The starting design was a 64-residue helical minibinder directed at a PilZ domain protein from Pseudovibrio. It lay across the target's strands and neighbouring loops, with its third helix supplying most of the contacts. All the structures and binding outcomes described here came from computation, and none was measured.

Target sequence: MIPRPKLLEIENRDFKRHACHWPVVLLTDNFNRSCVIEDISNGGCRLLINTGKLVSGDTVKIQVPTRKLSFSGKVVWLHCEEAGIKFTSKPAKL

Starting binder sequence: MSRSEIHRRLRRLLVKLFREDGEVDESYFGGFSLRLMFRIARRAIRRKGLRRYARELEEIERNY

Modelled complex:
């Protein structure tokens, strides 16, 4: 029996997050804010961002100029200059 | 070294760290706190394997 970690294969297919450091802009109805995507998956991303004036539940758009993409989402948590975003739509082209 | 000078050095370092990820300039980072800038820089160096810039960050941090 070959001792391979089967859990690794399953994780790569169903729960993959891409580590990245993408410079992006978070947009709300009231302001725009530069930030960095720390990691991203099909369902959301984690931002390094000044969290002032953001609250959980806020509707946001994230523009990723280097990929010519925009994501719509909601803030689901905020902690220590990090924010978790759940995507609410497929990515759109900028 | 003054806080505004530290901020400027960090902005210049961040532009170098993100050169391959987009066309950002110093103004992009102008609204970031120093704490956030240090955090972003450390994580970028670690995750991208940019060890050359670690010494530059340490020099800036020693003057903070």

At one side of the site, binder Phe18 rested on target His21 and Val36, while binder Val24, Tyr28 and Phe32 covered the area around target Pro23 and Ser34. Along the third helix, Leu36 and Ile40 met a nonpolar patch centred on target Leu48. Binder Arg35, Arg43 and Arg47 formed salt bridges with a rim of target glutamates, Glu38, Glu81 and Glu82. Each mutant was compared with the parent, meaning the best design up to that point, and substituted residues are always the binder's.

The first mutant changed Phe18 to Pro. What this did, basically, was cut predicted binding sharply. The phenylalanine, in the first helix, had packed against target His21 and Val36, whereas the proline mutant could not be placed reliably on the target. Proline lacks the amide hydrogen needed for helical hydrogen bonding, so a disturbed helix may have mattered more than the missing ring.

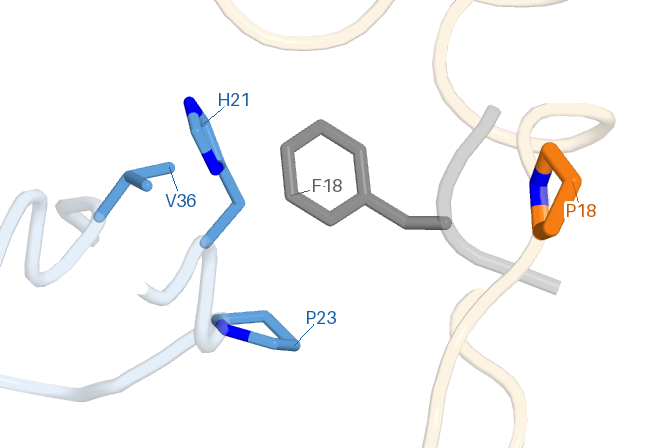
Phe18 to Pro, overlaid on the parent's pose near target His21, Pro23 and Val36, with the old side chain in gray, the new one in orange and target residues in blue. Throughout, dashed lines are the polar contacts of just the one model drawn; the description keeps to bonds found in a majority of the models.

With Leu36 to Ile, predicted binding weakened. The leucine had reached from the third helix to target Leu48, Ile49 and Glu81, and its replacement left the binding pose uncertain. The two side chains have the same volume, but isoleucine branches next to the backbone, which suggested that this spot was sensitive to shape as well as hydrophobicity.

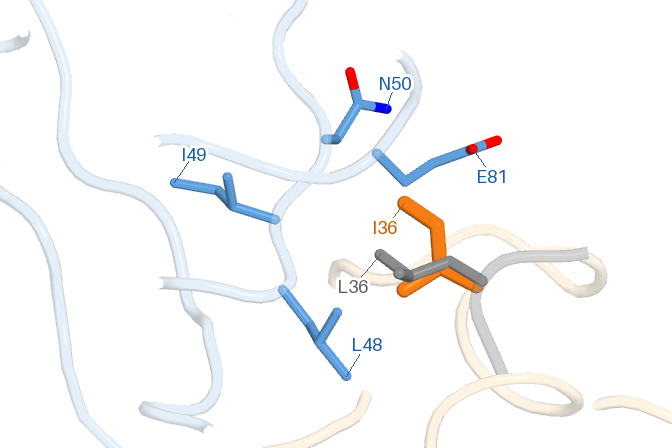
Leu36 to Ile, shown with target Leu48, Ile49, Asn50 and Glu81.

Leu36 to Phe had this consequence for complex formation: a large predicted loss. No dependable pose emerged to show what became of the contacts with target Leu48, Ile49 and Glu81. A rigid ring probably fitted poorly in the space that leucine had filled, and the parent again stayed unchanged.

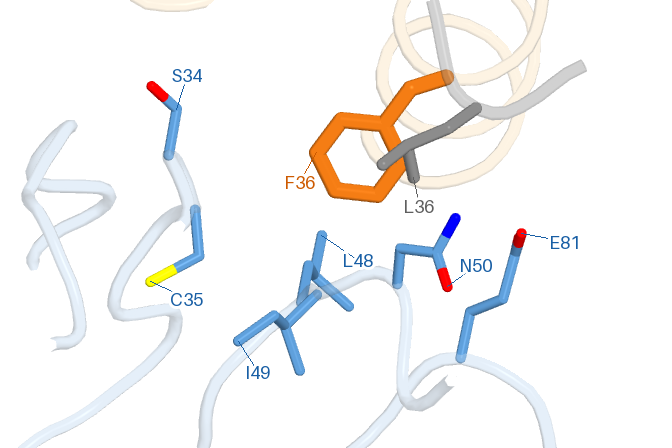
Leu36 to Phe, among target Ser34, Cys35, Leu48, Ile49, Asn50 and Glu81.

Under Arg47 to Gln, predicted binding was essentially unaffected. The arginine, late in the third helix, had touched target His21 and engaged Glu38 through both a salt bridge and a hydrogen bond to its backbone. Glutamine gave up Glu38, but packed against target Ala19, Cys20 and His21 and hydrogen-bonded to the histidine. One set of polar contacts apparently paid for the other, and the arginine was retained.

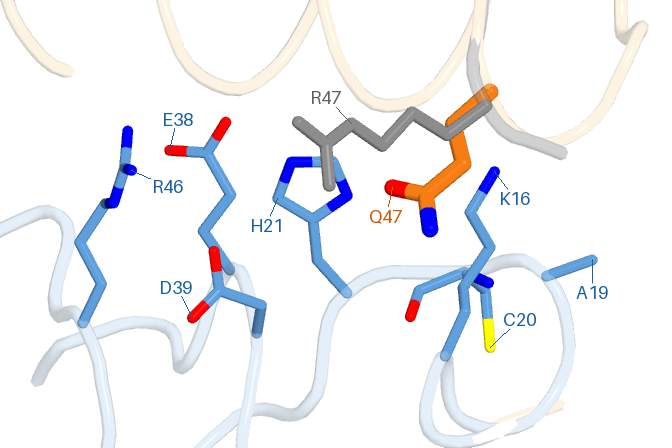
Arg47 to Gln, with target Ala19, Cys20, His21 and Glu38 among the residues drawn.

The next mutant combined Phe18 to Tyr, Leu36 to Ile and Arg39 to Phe. What the three did, basically, was reduce predicted binding greatly, leaving no trustworthy pose. Tyrosine added a hydroxyl to the ring beside target His21 and Val36, and phenylalanine removed a charge that had only grazed target Leu48, Cys80, Glu81 and Glu82. The isoleucine had already been unfavourable alone, but the share due to the other two could not be separated.

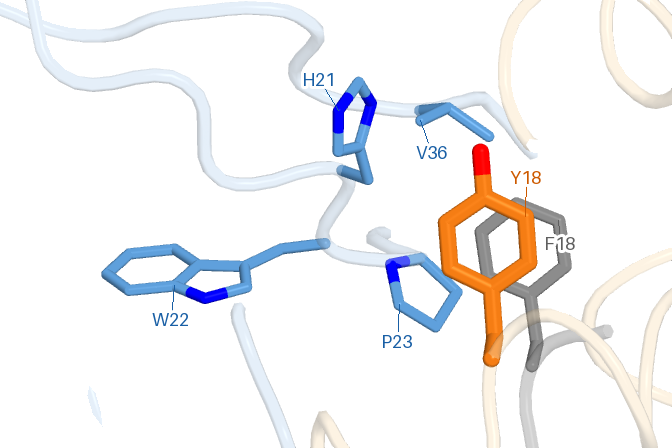
Phe18 to Tyr, beside target His21, Trp22, Pro23 and Val36.

With Phe18 to Met, Ser33 to Val and Arg43 to Lys together, predicted binding fell steeply and the pose became unreliable. Methionine replaced the ring on target His21 and Val36, and valine had no hydroxyl to continue the loop serine's hydrogen bond to target Glu81. Lysine kept the charge at position 43 but lacked the broad guanidinium group that had bridged target Glu38 and Glu82. Any of these could have contributed.

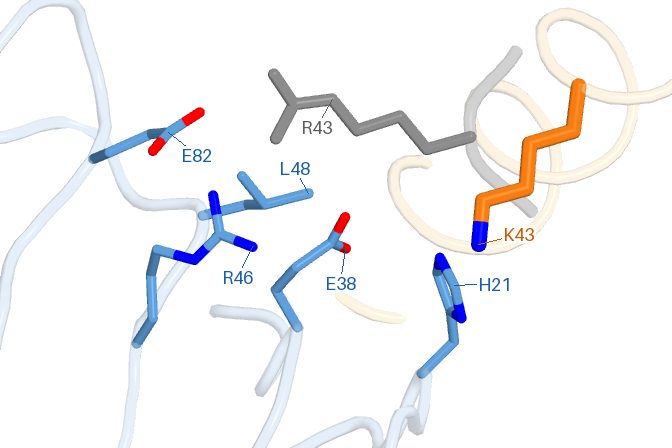
Arg43 to Lys, overlaid on the parent's pose near target Glu38, Arg46, Leu48 and Glu82.

For Arg39 to Tyr, the predicted consequence for complex formation was no real difference. The arginine had made only glancing contact with target Leu48 and the loop around Glu81, and the tyrosine settled against Leu48. This third-helix position evidently had room for a ring, though the added packing brought no clear benefit and was not carried forward.

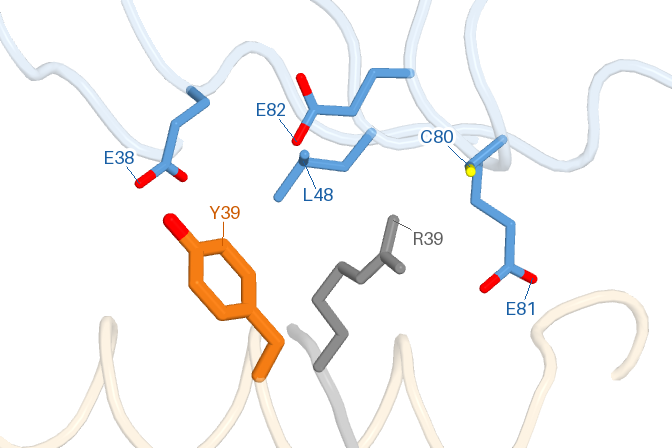
Arg39 to Tyr, shown with target Glu38, Leu48, Cys80, Glu81 and Glu82.

Under Leu36 to Arg, Ile40 to Thr and Arg43 to Val, predicted binding was far worse, with no convincing placement of the binder. All three original residues had packed on target Leu48. The mutant put a charge and a hydroxyl against that nonpolar patch and also removed the side chain that paired with target Glu38 and Glu82. The combination likely mismatched both the patch and its rim, though no single substitution could be blamed.

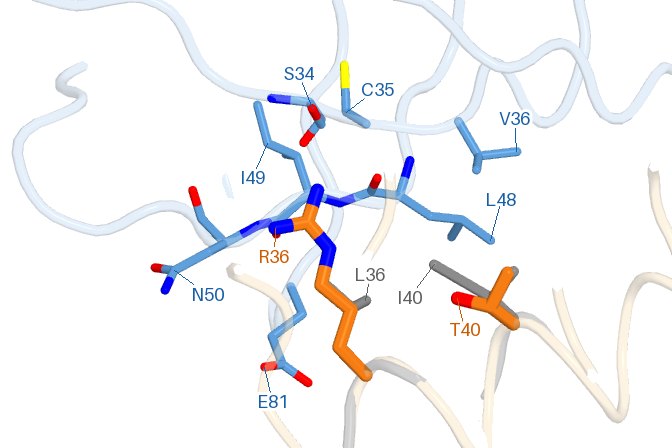
Leu36 to Arg and Ile40 to Thr, overlaid on the parent's pose by target Val36, Leu48, Ile49 and Glu81.

Ile40 to Phe was then tried alone. What it did, basically, was lower predicted binding by a wide margin. Isoleucine had sat against target Val36 and Leu48, and the phenylalanine mutant found no well-defined pose. The likely reading was that the helix ran too close to the target here to accommodate an aromatic ring.

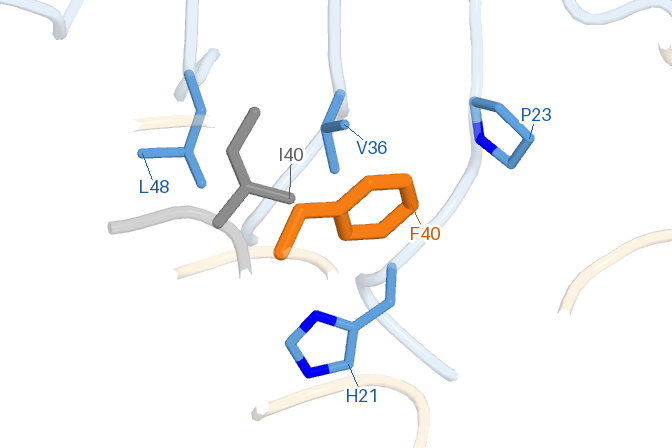
Ile40 to Phe, near target His21, Pro23, Val36 and Leu48.

With Ile40 to Val, predicted binding improved. Valine, one carbon smaller, packed on the same target residues, Val36 and Leu48, so the contacts alone did not explain the gain. Taken with the phenylalanine result, it suggested a tight space in which a smaller nonpolar group let the helix seat more comfortably. This mutant became the parent.

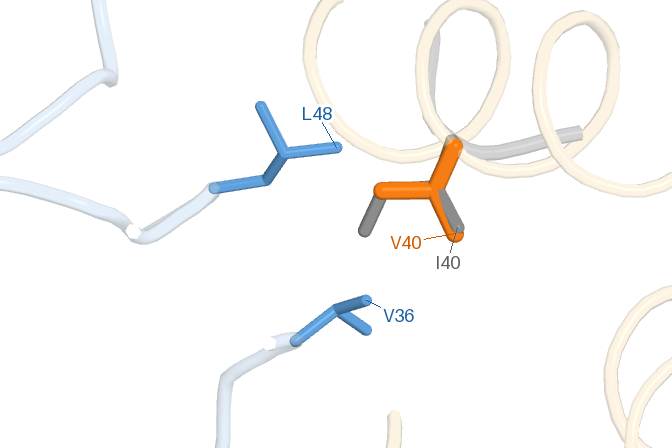
Ile40 to Val, against target Val36 and Leu48.

Ala44 to Arg had this consequence for complex formation: a predicted gain. One helical turn beyond Val40, the alanine had scarcely reached target His21. Arginine packed against the histidine and donated a hydrogen bond to its backbone, so the longer side chain seemed to make use of a surface that had been out of reach. The substitution was carried forward.

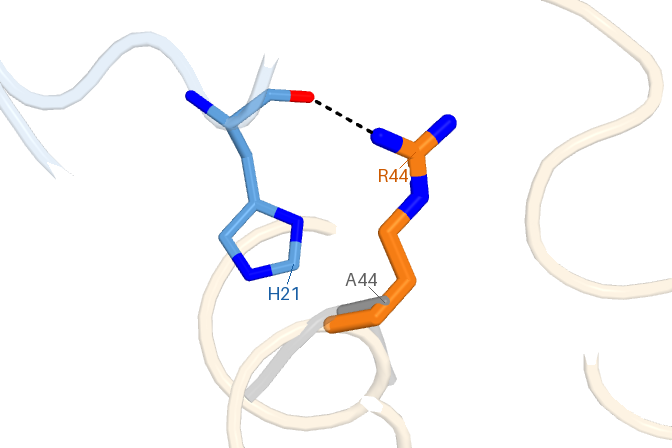
Ala44 to Arg, next to target His21.

Under Asp21 to Glu, Asp25 to Ser and Tyr28 to Phe, predicted binding was better. Glu21, in the first helix, touched target Pro23 as the aspartate had, and loop position 25 made no lasting contact in either form. In the second helix, Phe28 kept the packing on target Pro23, Val24 and Ser34 and its own backbone hydrogen bond to Ser34, but lost the tyrosine's bonds to the backbone of target Val24 and Cys35. Binder Arg43 also slipped off target Leu48.

These contacts offered no clear reason for the gain, and no one substitution could be credited. The tyrosine hydroxyl was at least dispensable in this combination, and all three changes entered the parent.

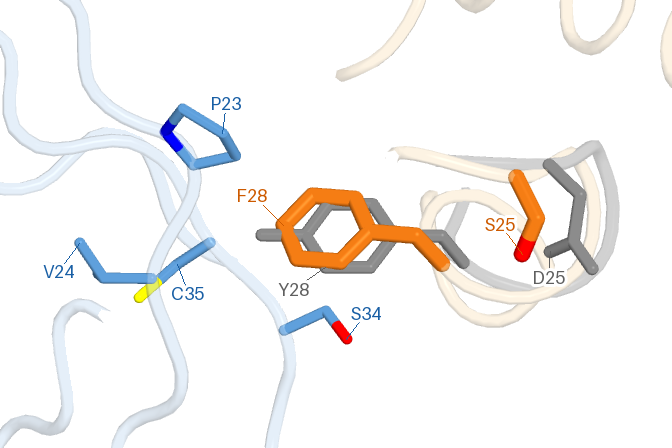
Tyr28 to Phe and Asp25 to Ser, shown with target Pro23, Val24, Ser34 and Cys35.

The following mutant carried Val24 to Ile, Phe28 to Val and Phe32 to Thr. What they did, basically, was weaken predicted binding severely, and no credible pose remained. Binder Val24 had touched target Pro23 from a loop, while the two phenylalanines had covered the strand surface from target Pro23 across to Ser34 and Cys35. Replacing both rings with short side chains plausibly left that surface bare, although the isoleucine's part was unknown.

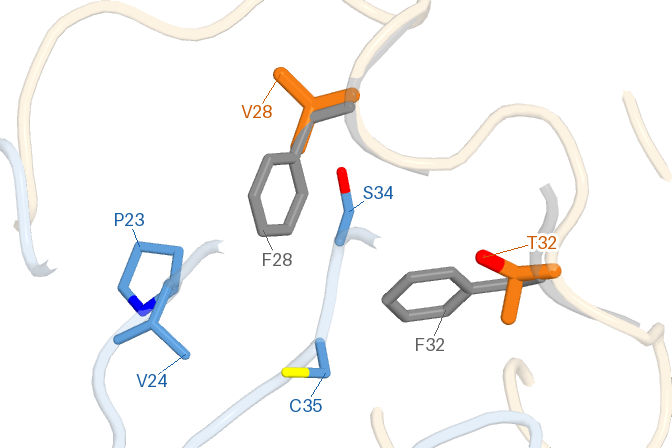
Phe28 to Val and Phe32 to Thr, overlaid on the parent's pose over target Pro23, Val24, Ser34 and Cys35.

With Phe18 to Ala, predicted binding held roughly steady. The ring had packed on target His21, Pro23 and Val36, whereas alanine only brushed the first two. Binder Glu21 moved from Pro23 to His21, and its backbone hydrogen-bonded to target Thr66 and Arg67. Meanwhile binder Arg44 lost its hydrogen bond to His21, and Arg47 its packing there.

The rearrangement may have offset the missing ring. Since helix-friendly alanine was tolerated, the earlier proline result looked more like a backbone problem, though the parents differed. Phe18 was kept.

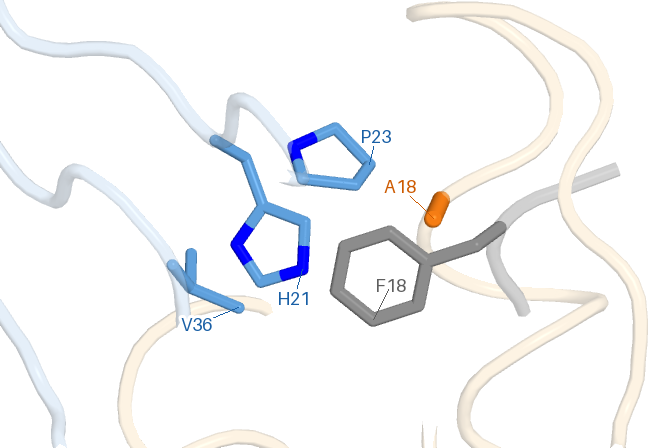
Phe18 to Ala, beside target His21, Pro23 and Val36.

For Leu36 to Tyr with Arg43 to Thr, the predicted consequence for complex formation was a large loss. Tyrosine hydrogen-bonded to the backbone of target Leu48 and Ile49, but lost leucine's packing on Ile49 and its backbone hydrogen bond to Glu81. Threonine touched target His21 and gave up the salt bridges to Glu38 and Glu82.

Elsewhere, binder Glu21 gained contact with target Thr66, Phe18 left target Val36, Arg47 left His21, and Arg39 came close to the like-charged target Arg46. The new hydrogen bonds apparently could not make up for poorer packing and charge pairing, though the two substitutions were not separated.

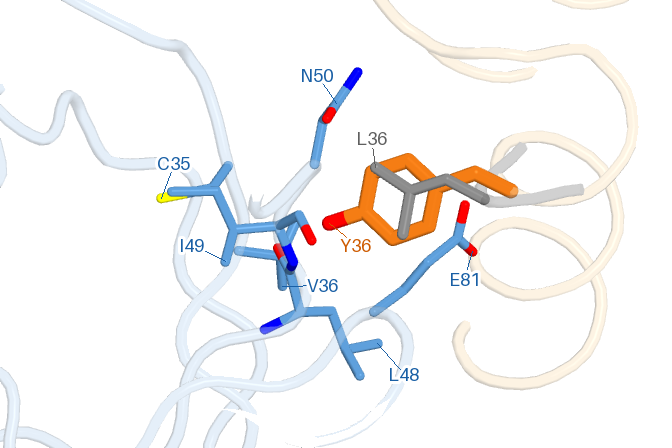
Leu36 to Tyr, among target Cys35, Val36, Leu48, Ile49, Asn50 and Glu81.

Under Leu34 to Ile and Arg44 to Lys, predicted binding was better. Position 34, in the third helix, had no persistent target contact before or after. Lysine still packed on target His21 but dropped the backbone hydrogen bond, suggesting that reach mattered more here than that bond. Binder Glu21 gained contact with His21, Leu36 reached target Asn50, and Arg39 formed a salt bridge with Glu81, while Phe18 lost contact with Pro23. A small shift in seating may explain the gain, which belonged to the pair, and both were carried forward.

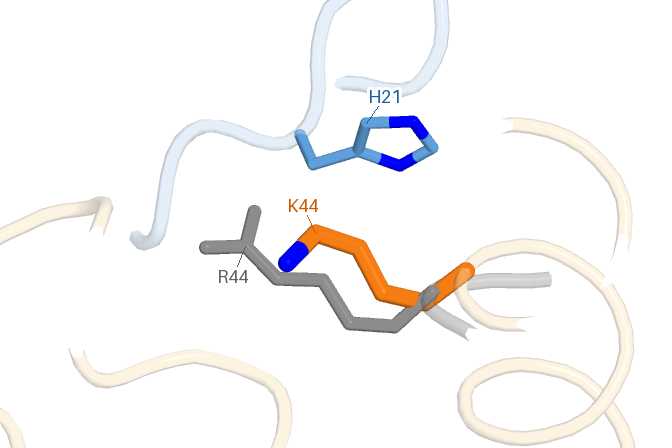
Arg44 to Lys, next to target His21.

Another mutant combined Phe32 to Val, Ser33 to Pro and Arg39 to Trp. What these did, basically, was reduce predicted binding drastically, leaving the pose unresolved. In this parent, Phe32 had covered target Ser34, Cys35 and Val36, and Ser33 had hydrogen-bonded to Glu81. Arg39 had packed on target Leu48 and paired with Glu81 and Glu82. Lost coverage, a stiffened loop and a missing charge were all possible causes.

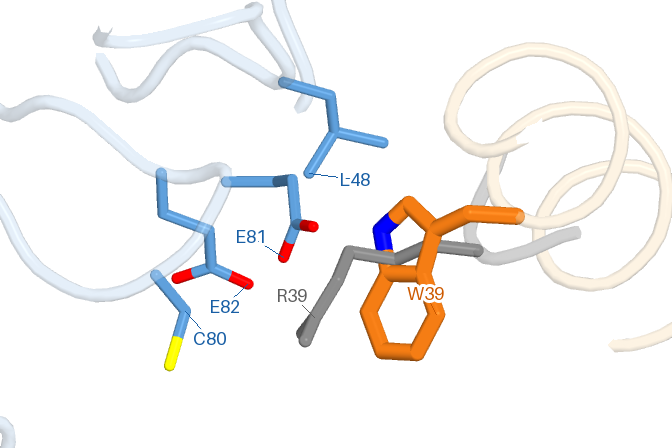
Arg39 to Trp, shown with target Leu48, Cys80, Glu81 and Glu82.

The best design overall was therefore the mutant that introduced Ile34 and Lys44, which also inherited Glu21, Ser25, Phe28 and Val40. Its predicted binding was far better than that of the starting design, and its interface was modelled with confidence.

Final binder sequence: MSRSEIHRRLRRLLVKLFREEGEVSESFFGGFSIRLMFRVARRKIRRKGLRRYARELEEIERNY

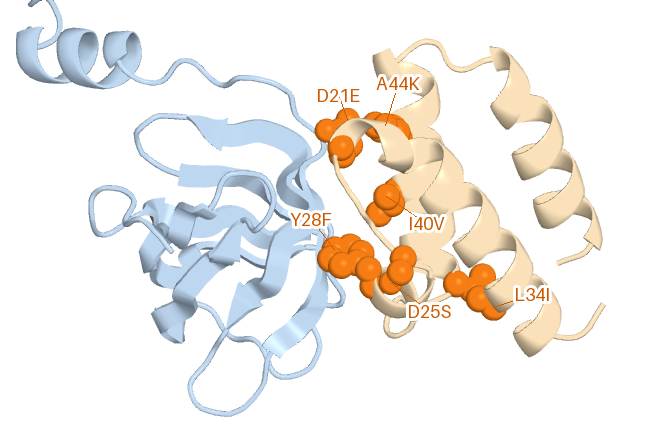
The whole final complex, with the target in pale blue, the binder in pale orange and the side chains that differ from the start as orange spheres.

For this target, the predictions favoured closely fitted nonpolar side chains over target Leu48, with leucine at binder position 36 and a small valine at 40. Aromatic rings at either position were disfavoured, as was isoleucine at 36. The better designs also kept rings at binder positions 28 and 32, over target Pro23 and Ser34, and a long arginine or lysine at 44 to reach target His21.

Around that core, the predictions favoured keeping Ser33, Arg35 and Arg43 facing the target's glutamates, although the evidence for Ser33 and Arg43 came only from combined substitutions and Arg35 was never varied. Binder positions 18, 39 and 47 were more forgiving, accepting alanine, tyrosine and glutamine respectively. The changes to avoid, by these predictions, were proline in the first helix at position 18, extra bulk or polarity against the Leu48 patch, and stripping the aromatic cover or the charge pairing on either side of it.